Designing a minibinder for Hexamita inflata ADP-ribosylation factor

A tryptophan on a strand of the target, ADP-ribosylation factor from Hexamita inflata, marks a site rich in aromatic side chains and bordered by arginines. A 70-residue minibinder meets this surface with two helices.

Target sequence: MQNIFNCLFRRRVLRVVLLGLSGSGKSCLLQSWKNDPQLPTYPTIGFNVVTMQRKNATIQFWDVGGDKRLRGLWRFYVTGADSIIFVIDSTVRDYNQIQETKFELHTILTNNDLKSTPIIVLFNKNDQVNKMNEEELEEEYKLKAVFQKRKGKTIMVSANFLNGVEDVMKCITKGK

Starting binder: MTKEEILDELDWQARVLSRAFKSLMEVIEELDKAKNNKDKYKIYKEKVEIDGEDYDILLKIFIKIAKKLQ

The predicted pose of the binder on its target:
């Protein structure tokens, strides 16, 4: 009896790791998605865990921090995660910052431990006038071919207008 | 935040710590197999120092989550 009850009413916990360079807007996205403007952020250590309820699952978002010093931790969090979100600031046009982002993203995309793990790339700040458009983002990051060969996709998002949030949540919950 | 939710966070952070500790132990095994001090020093400089700092940060995160149970 108890095993049947657990199968029917089991709480599904999905662990989602948020990655991205400092300034990509990870924390602001999480505040917006929680719809809680008083949700605390912890900028002194660059780490945050946000739990959100969805009808089929409890989703834990692990924001591990994007400062260069903290990126060494990424390898310990991504193994065993249900999904990985990589947040890119779509308004950044600086060559060095773009190359740094590409390096970190490709490190995650080529990690053999993650080949079955969905990787969702978010082009954040899509509501800003100075953002790269879809053609510019594809020319720069070349992700269409990547996601023909592995689980994941790109999604345009904005904290201010909640653009793309349902697509993100759908990817997270469908991946399990 | 429920106690169950906090324990779920703690469980996953403990698993992260366990992965980090396993990584450190593998480096110690490499040091034991090294044929000379030059190779040992190279392994230490490239792997142990970086992993040691990561381990310290991961432990601080574990403690911060555990304090939520207070």
């Amino acid at each position: 009896m108890q095993n049947i009850f657990n199968c029917l009413f089991r709480r599904r916990v999905l662990r989602v790791v948020l990655l991205g360079l400092s300034g990509s807007g990870k924390s602001c996205l999480l505040q917006s998605w929680k719809n809680d403007p008083q949700l605390p952020t912890y900028p002194t250590i660059g780490f945050n865990v946000v739990t959100m309820q969805r009808k089929n699952a409890t989703i834990q978002f692990w924001d591990v921090g994007g400062d260069k010093r903290l990126r060494g931790l990424w390898r310990f969090y991504v193994t065993g995660a249900d999904s990985i979100i990589f947040v890119i600031d779509s308004t950044v046009r600086d060559y060095n910052q773009i190359q740094e982002t590409k390096f970190e993203l490709h490190t995650i995309l080529t990690n053999n431990d993650l080949k079955s793990t969905p990787i969702i790339v978010l082009f954040n700040k899509n509501d800003q006038v100075n953002k790269m458009n879809e053609e510019e983002l594809e020319e720069e990051y070349k992700l269409k071919a990547v996601f023909q060969k592995r689980k994941g996709k790109t999604i345009m998002v904005s904290a201010n207008f909640l653009n793309g949030v349902e697509d993100v949540m759908k990817c997270i919950t469908k991946g399990k | 935040m429920t106690k169950e939710e906090i324990l779920d966070e703690l469980d996953w952070q403990a698993r992260v710590l366990s992965r980090a500790f396993k990584s450190l132990m593998e480096v110690i095994e490499e040091l034991d197999k090294a044929k000379n001090n030059k190779d040992k020093y190279k392994i230490y400089k490239e792997k142990v120092e970086i992993d040691g700092e990561d381990y310290d940060i991961l432990l601080k995160i574990f403690i911060k989550i555990a304090k939520k149970l207070q």

Each step makes one or more swaps in the running best, which is initially the starting binder. All structures and binding effects here are computed estimates that only experiments could confirm.

1. Binder K64, on helix 2, only grazes target I45. What does K64->R do? Prediction: Computed binding is about unchanged, and the starting binder stays. R64 finds no lasting partner, and binder E4 stops packing against target R11. Exchanging positive residues at the rim probably matters little.

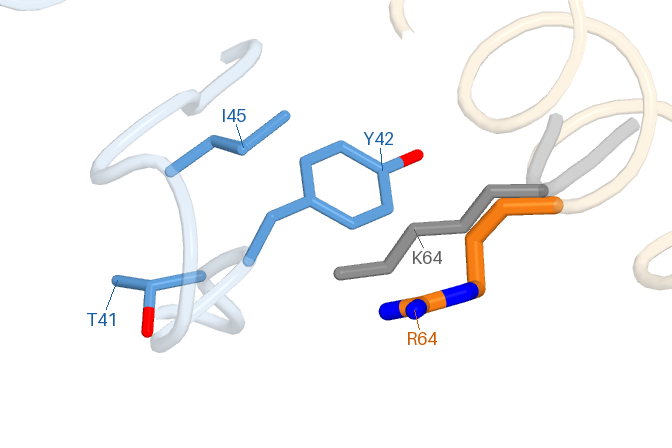
K64->R near target T41, Y42 and I45, with the old side chain gray, the new one orange and target residues blue. Only one of the repeated predictions is pictured each time, with dashes for its possible hydrogen bonds; the discussion ignores those that don't recur across predictions.

2. On helix 1, binder E4 pairs with target R11, E9 lies against target V49 and W62, W12 against target R15, W62 and A81, and Q13 touches target W62 and hydrogen-bonds to Y77. What follows from E4->N/E9->D/W12->E/Q13->N? Prediction: Computed binding goes down sharply, and the set is dropped. The binder has no reliable placement. Replacing a large ring with a charge is a plausible cause, though no swap is isolated.

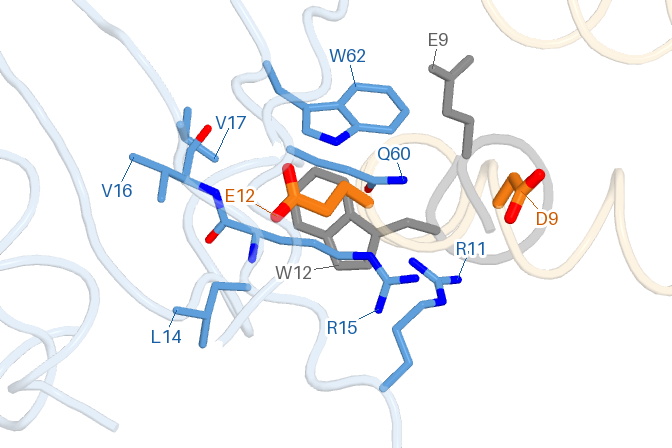
W12->E and E9->D, overlaid on the earlier pose, near target R15, V17, Q60 and W62.

3. Binder R19, on helix 1, leans on target T79 and hydrogen-bonds to the backbone of F76 and T79. How does R19->H fare? Prediction: The swap is predicted to be harmless but brings no clear gain, so R19 stays. H19 still touches target T79 without either hydrogen bond, suggesting that those bonds add little.

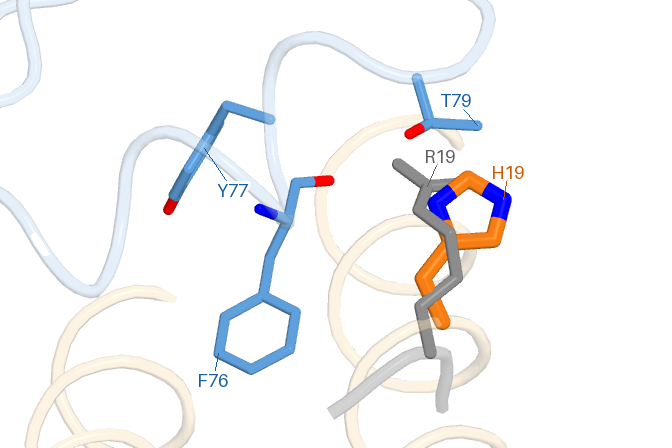
R19->H beside target F76, Y77 and T79.

4. Binder D8, on helix 1, makes a salt bridge with target R11 and a backbone hydrogen bond to target R15. What happens with D8->N? Prediction: This variant is expected to be a much stronger binder and becomes the running best. N8, similar in size but neutral, keeps the bond to R15. The salt bridge goes, as do binder E4's contacts with target R11. These losses do not explain the gain, though a neutral amide may be easier than a carboxylate to withdraw from water.

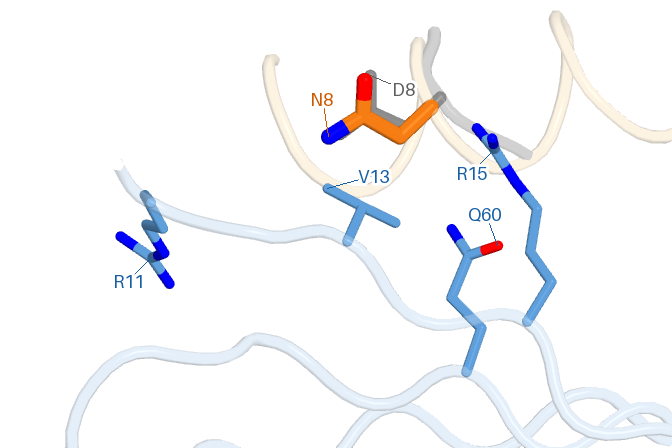
D8->N among target R11, V13, R15 and Q60.

5. On helix 1, binder E9 touches target V49 and W62, W12 touches target R15, W62, G80 and A81, and A20 meets target F76. Binder Y44, on helix 2, has no regular target partner. What comes of E9->Q/W12->F/A20->S/Y44->W? Prediction: Predicted binding is stronger, and all four swaps join N8 in the running best. Q9 and S20 keep the old partners, W44 stays off the interface, and F12 trades target A81 for Y77. Binder N8 gains hydrogen bonds to target R15 and Q60, binder Q13 now packs against target Y77, and binder R19 loses its bond to target T79. The smaller ring may let the helix settle better, but the credit belongs to the set.

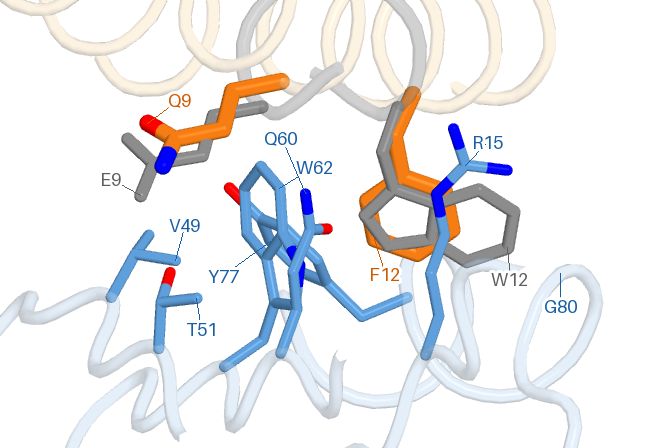
W12->F and E9->Q with target R15, V49, W62, Y77 and G80.

6. Binder Q13, on helix 1, rests against target W62 and Y77 and hydrogen-bonds to the latter. What is the effect of Q13->Y? Prediction: The swap is predicted to be very harmful, so Q13 remains. Y13 still bonds to target Y77 and reaches G46 and F47, but the binder shifts. Its Q9 and F12 pick up target F47, while its N8 loses all hydrogen bonds to target R15 and Q60. The ring seems too bulky for the previous arrangement.

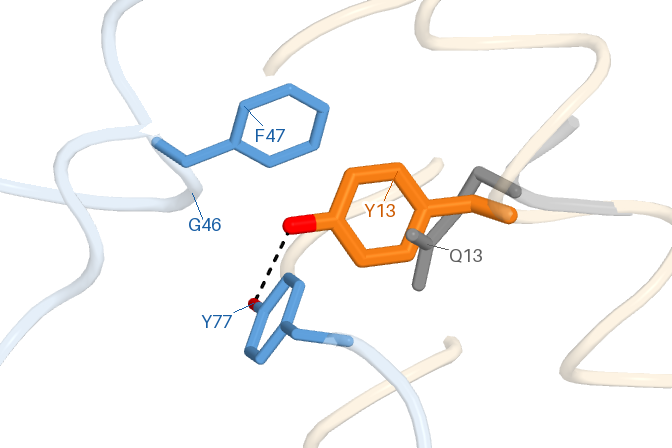
Q13->Y near target G46, F47 and Y77, with the old binder overlaid on the new pose.

7. On helix 1, binder F12 nestles among target R15, W62, Y77 and G80, and S20 meets target F76. On helix 2, I57 brushes target L73, and L58 contacts target L73, F76 and Y77. How does F12->L/S20->E/I57->R/L58->I compare? Prediction: Predicted binding is far weaker, and the running best stands. No convincing bound arrangement emerges. Losing a ring while adding charges beside a nonpolar patch may spoil the fit.

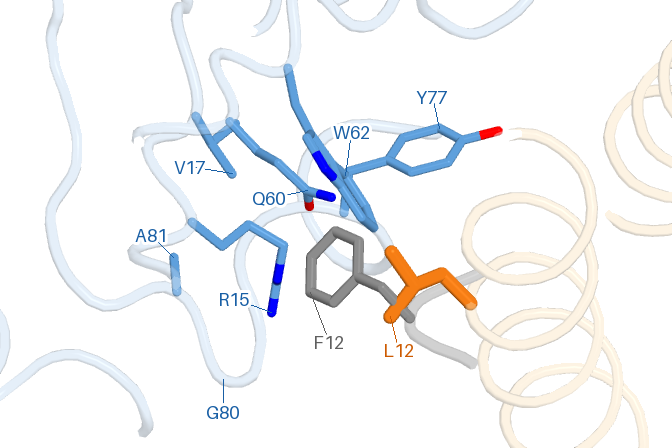
F12->L among target R15, W62, Y77 and G80.

8. In the running best, K64 on helix 2 has no consistent target contact. What does K64->A change? Prediction: Computed binding holds roughly level, and K64 is retained. A64 touches target Y42 to no evident benefit. Lysine, arginine and alanine all seem acceptable at this peripheral position.

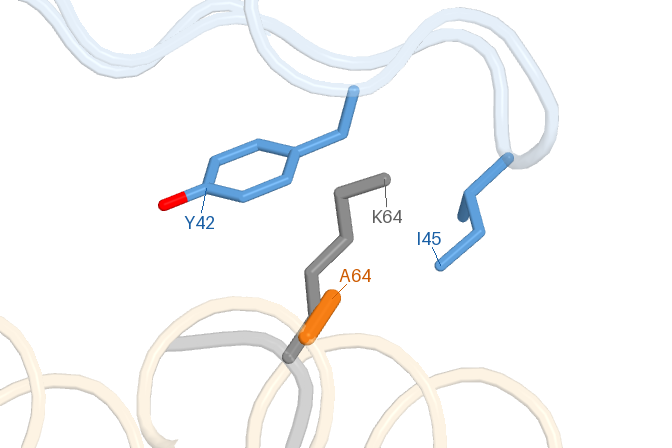
K64->A beside target Y42 and I45.

9. On helix 1, binder F12 and Q13 both contact target W62 and Y77, and R19 contacts target F76 and T79. Binder D54, on helix 2, lies against target L73 and F76. What results from F12->W/Q13->P/R19->M/D54->E? Prediction: The variant is expected to be a much weaker binder and is set aside. Its position on the target is uncertain. Proline is a likely suspect, since it disrupts helices and the starting binder accommodates W12, but the swaps are not tested separately.

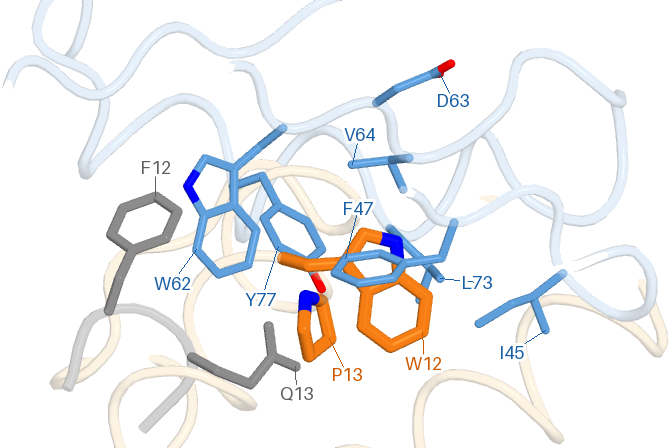
F12->W and Q13->P, overlaid on the earlier pose, near target F47, W62, L73 and Y77.

10. Binder D11, on helix 1, forms a salt bridge with target R15. How does D11->Y turn out? Prediction: Computed binding goes down, so D11 stays. Y11 makes no stable target contact, and the ring apparently offers nothing to replace the charge pair.

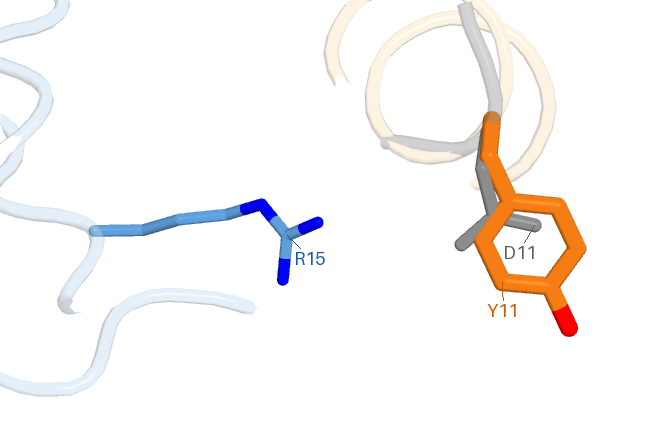
D11->Y beside target R15.

11. On helix 1, binder F12 sits by target W62 and Y77, and R19 by target F76 and T79. On helix 2, I57 skims target L73, and L58 meets target L73, F76 and Y77. What about F12->E/R19->L/I57->V/L58->F? Prediction: Together these swaps are predicted to be very harmful, and none is kept. The binder finds no dependable placement. A charge among aromatic rings, or crowding at binder position 58, could be responsible.

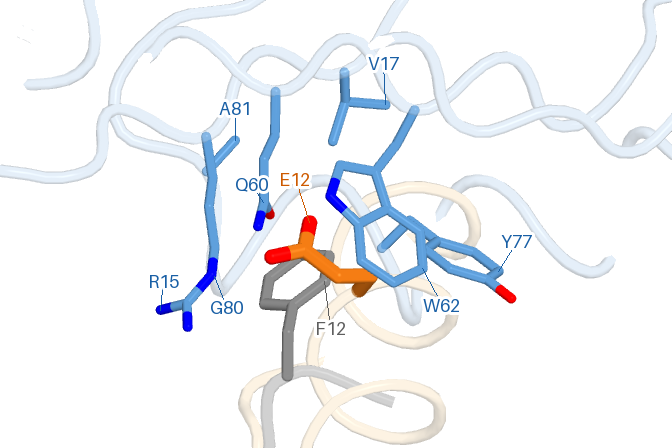
F12->E, overlaid on the earlier pose, among target R15, W62, Y77 and G80.

12. Binder I61, on helix 2, presses against target F47. Does I61->L make a difference? Prediction: Predicted binding is much the same, and I61 stays. L61 also meets F47, although binder Q13 loses its packing against target Y77. Either aliphatic shape appears able to cover the F47 ring.

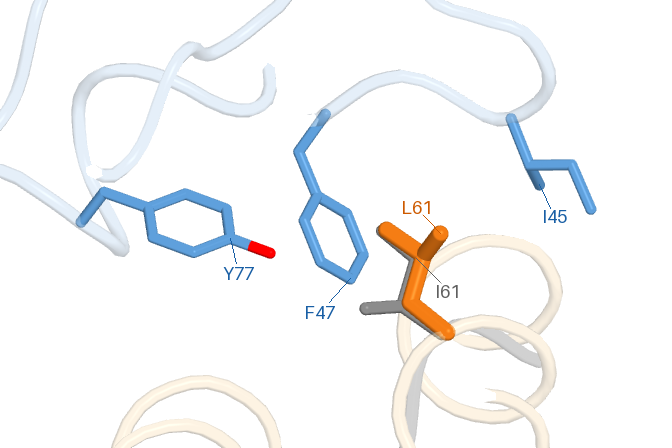
I61->L with target I45, F47 and Y77.

13. Binder I65, on helix 2, touches both target F47 and W62. Where does I65->Y lead? Prediction: This variant is expected to be a weaker binder and is not adopted. Y65 retains only W62, and binder Q13 no longer packs against target Y77. The latter loss is tolerated in step 12, so a poorer fit beside F47 is the likelier reason.

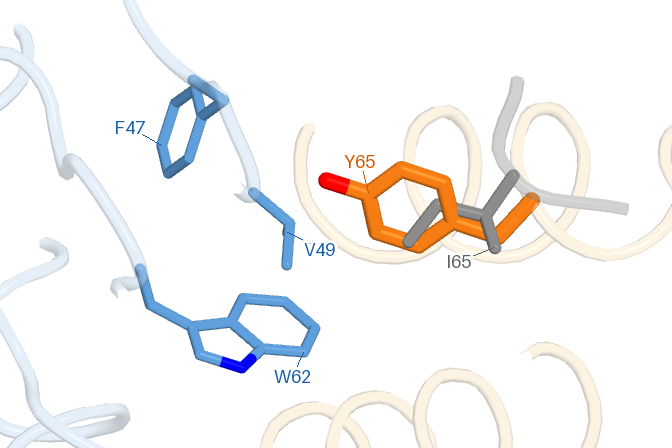
I65->Y near target F47, V49 and W62.

14. Along helix 1, binder N8 hydrogen-bonds to target R15 and Q60, D11 pairs with target R15, F12 lies against target W62 and Y77, and R19 against target F76 and T79. What does N8->Q/D11->G/F12->Y/R19->W bring? Prediction: Computed binding goes down steeply, leaving the running best in place. No trustworthy pose is found. Glycine removes the charge and may loosen the helix, while three larger side chains may crowd the interface. Their separate effects are unknown.

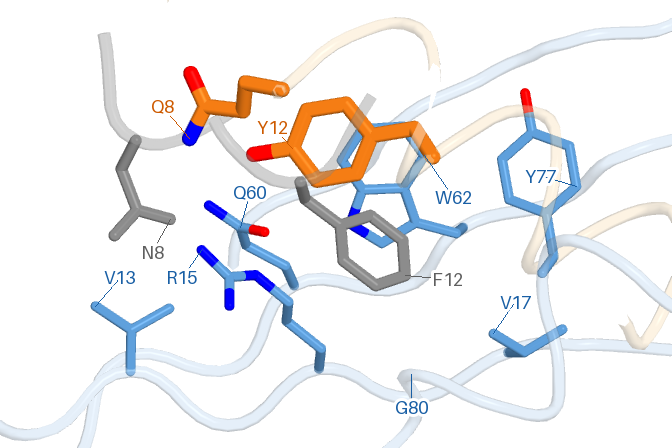
F12->Y and N8->Q, overlaid on the earlier pose, near target V13, R15, Q60, W62 and Y77.

15. What if D11->K reverses the charge of the helix 1 residue that pairs with target R15? Prediction: The swap is predicted to be harmful and is discarded. K11 has no lasting target contact. Repulsion may contribute, but neutral tyrosine also does worse here, which points to the missing salt bridge.

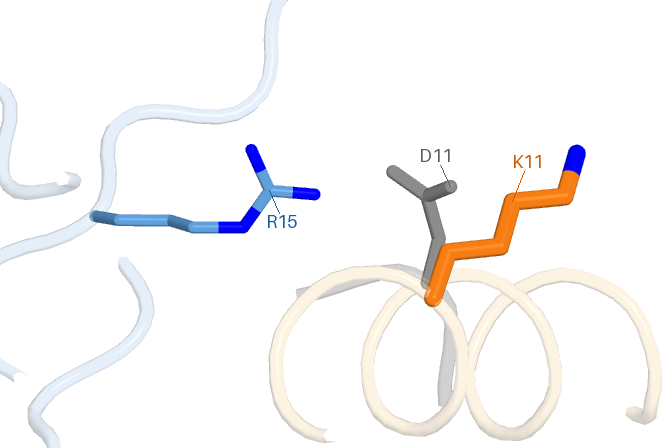
D11->K beside target R15.

16. Binder F12, on helix 1, contacts target R15, W62, Y77 and G80. On helix 2, I57 grazes target L73, L58 touches target L73, F76 and Y77, and K64 has no firm target partner. How does F12->Y/I57->A/L58->I/K64->R fare? Prediction: Predicted binding is far weaker, and the set is dropped. Y12 keeps target R15 and W62 and hydrogen-bonds to the Y77 backbone, but stops packing against Y77 and G80. Binder I58 also loses Y77, while A57 meets target L73 and R64 reaches target Y42 and I45. Poorer packing around Y77 may outweigh the new contacts, though no single swap can be blamed.

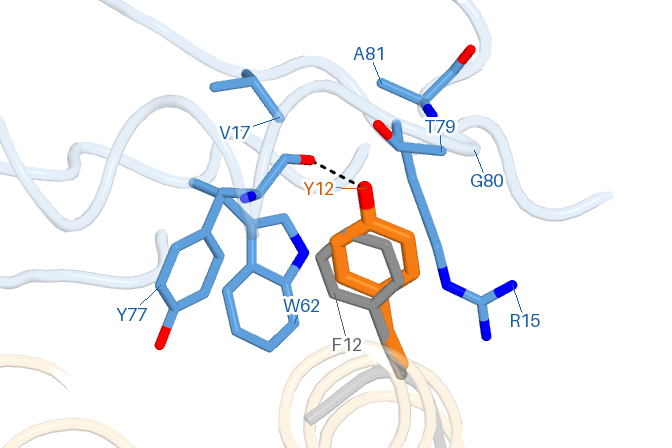
F12->Y among target R15, W62, Y77 and G80.

The best design overall comes from step 5. It carries D8->N/E9->Q/W12->F/A20->S/Y44->W and is expected to be a much stronger binder than the starting design.

Final binder: MTKEEILNQLDFQARVLSRSFKSLMEVIEELDKAKNNKDKYKIWKEKVEIDGEDYDILLKIFIKIAKKLQ

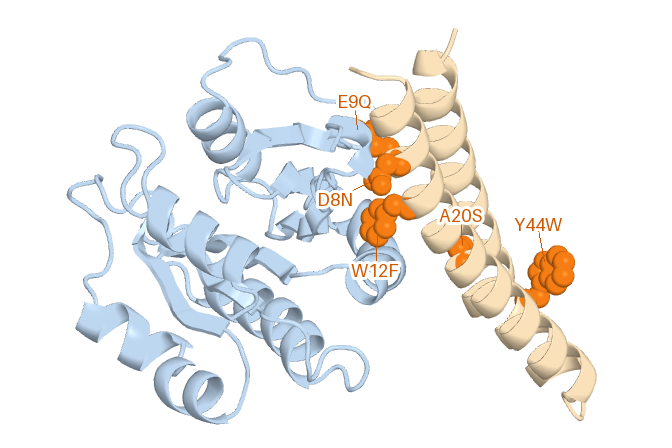
The whole final complex, with the target pale blue, the binder pale orange and side chains that differ from the start as orange spheres.

The predictions favor a binder that covers target W62, F76 and Y77 closely. On helix 1, binder Q9, F12, Q13 and V16 supply much of this cover. Position 12 appears to suit an aromatic ring, with phenylalanine in the best design, although it only ever changes alongside other positions. Glutamine is strongly preferred to tyrosine at 13. Near target R15, the preferred binder residues are neutral asparagine at 8 and negatively charged aspartate at 11.

On helix 2, the predictions favor aliphatic side chains: binder L58 against target L73, F76 and Y77, isoleucine or leucine at 61 against target F47, and binder I65 against target F47 and W62. Binder positions 19 and 64 tolerate the single swaps tried. The computed results argue against tyrosine at 13 or 65 and against losing the acid at 11. Less directly, they discourage proline or glycine within helix 1 and new charges facing the target's aromatic patch.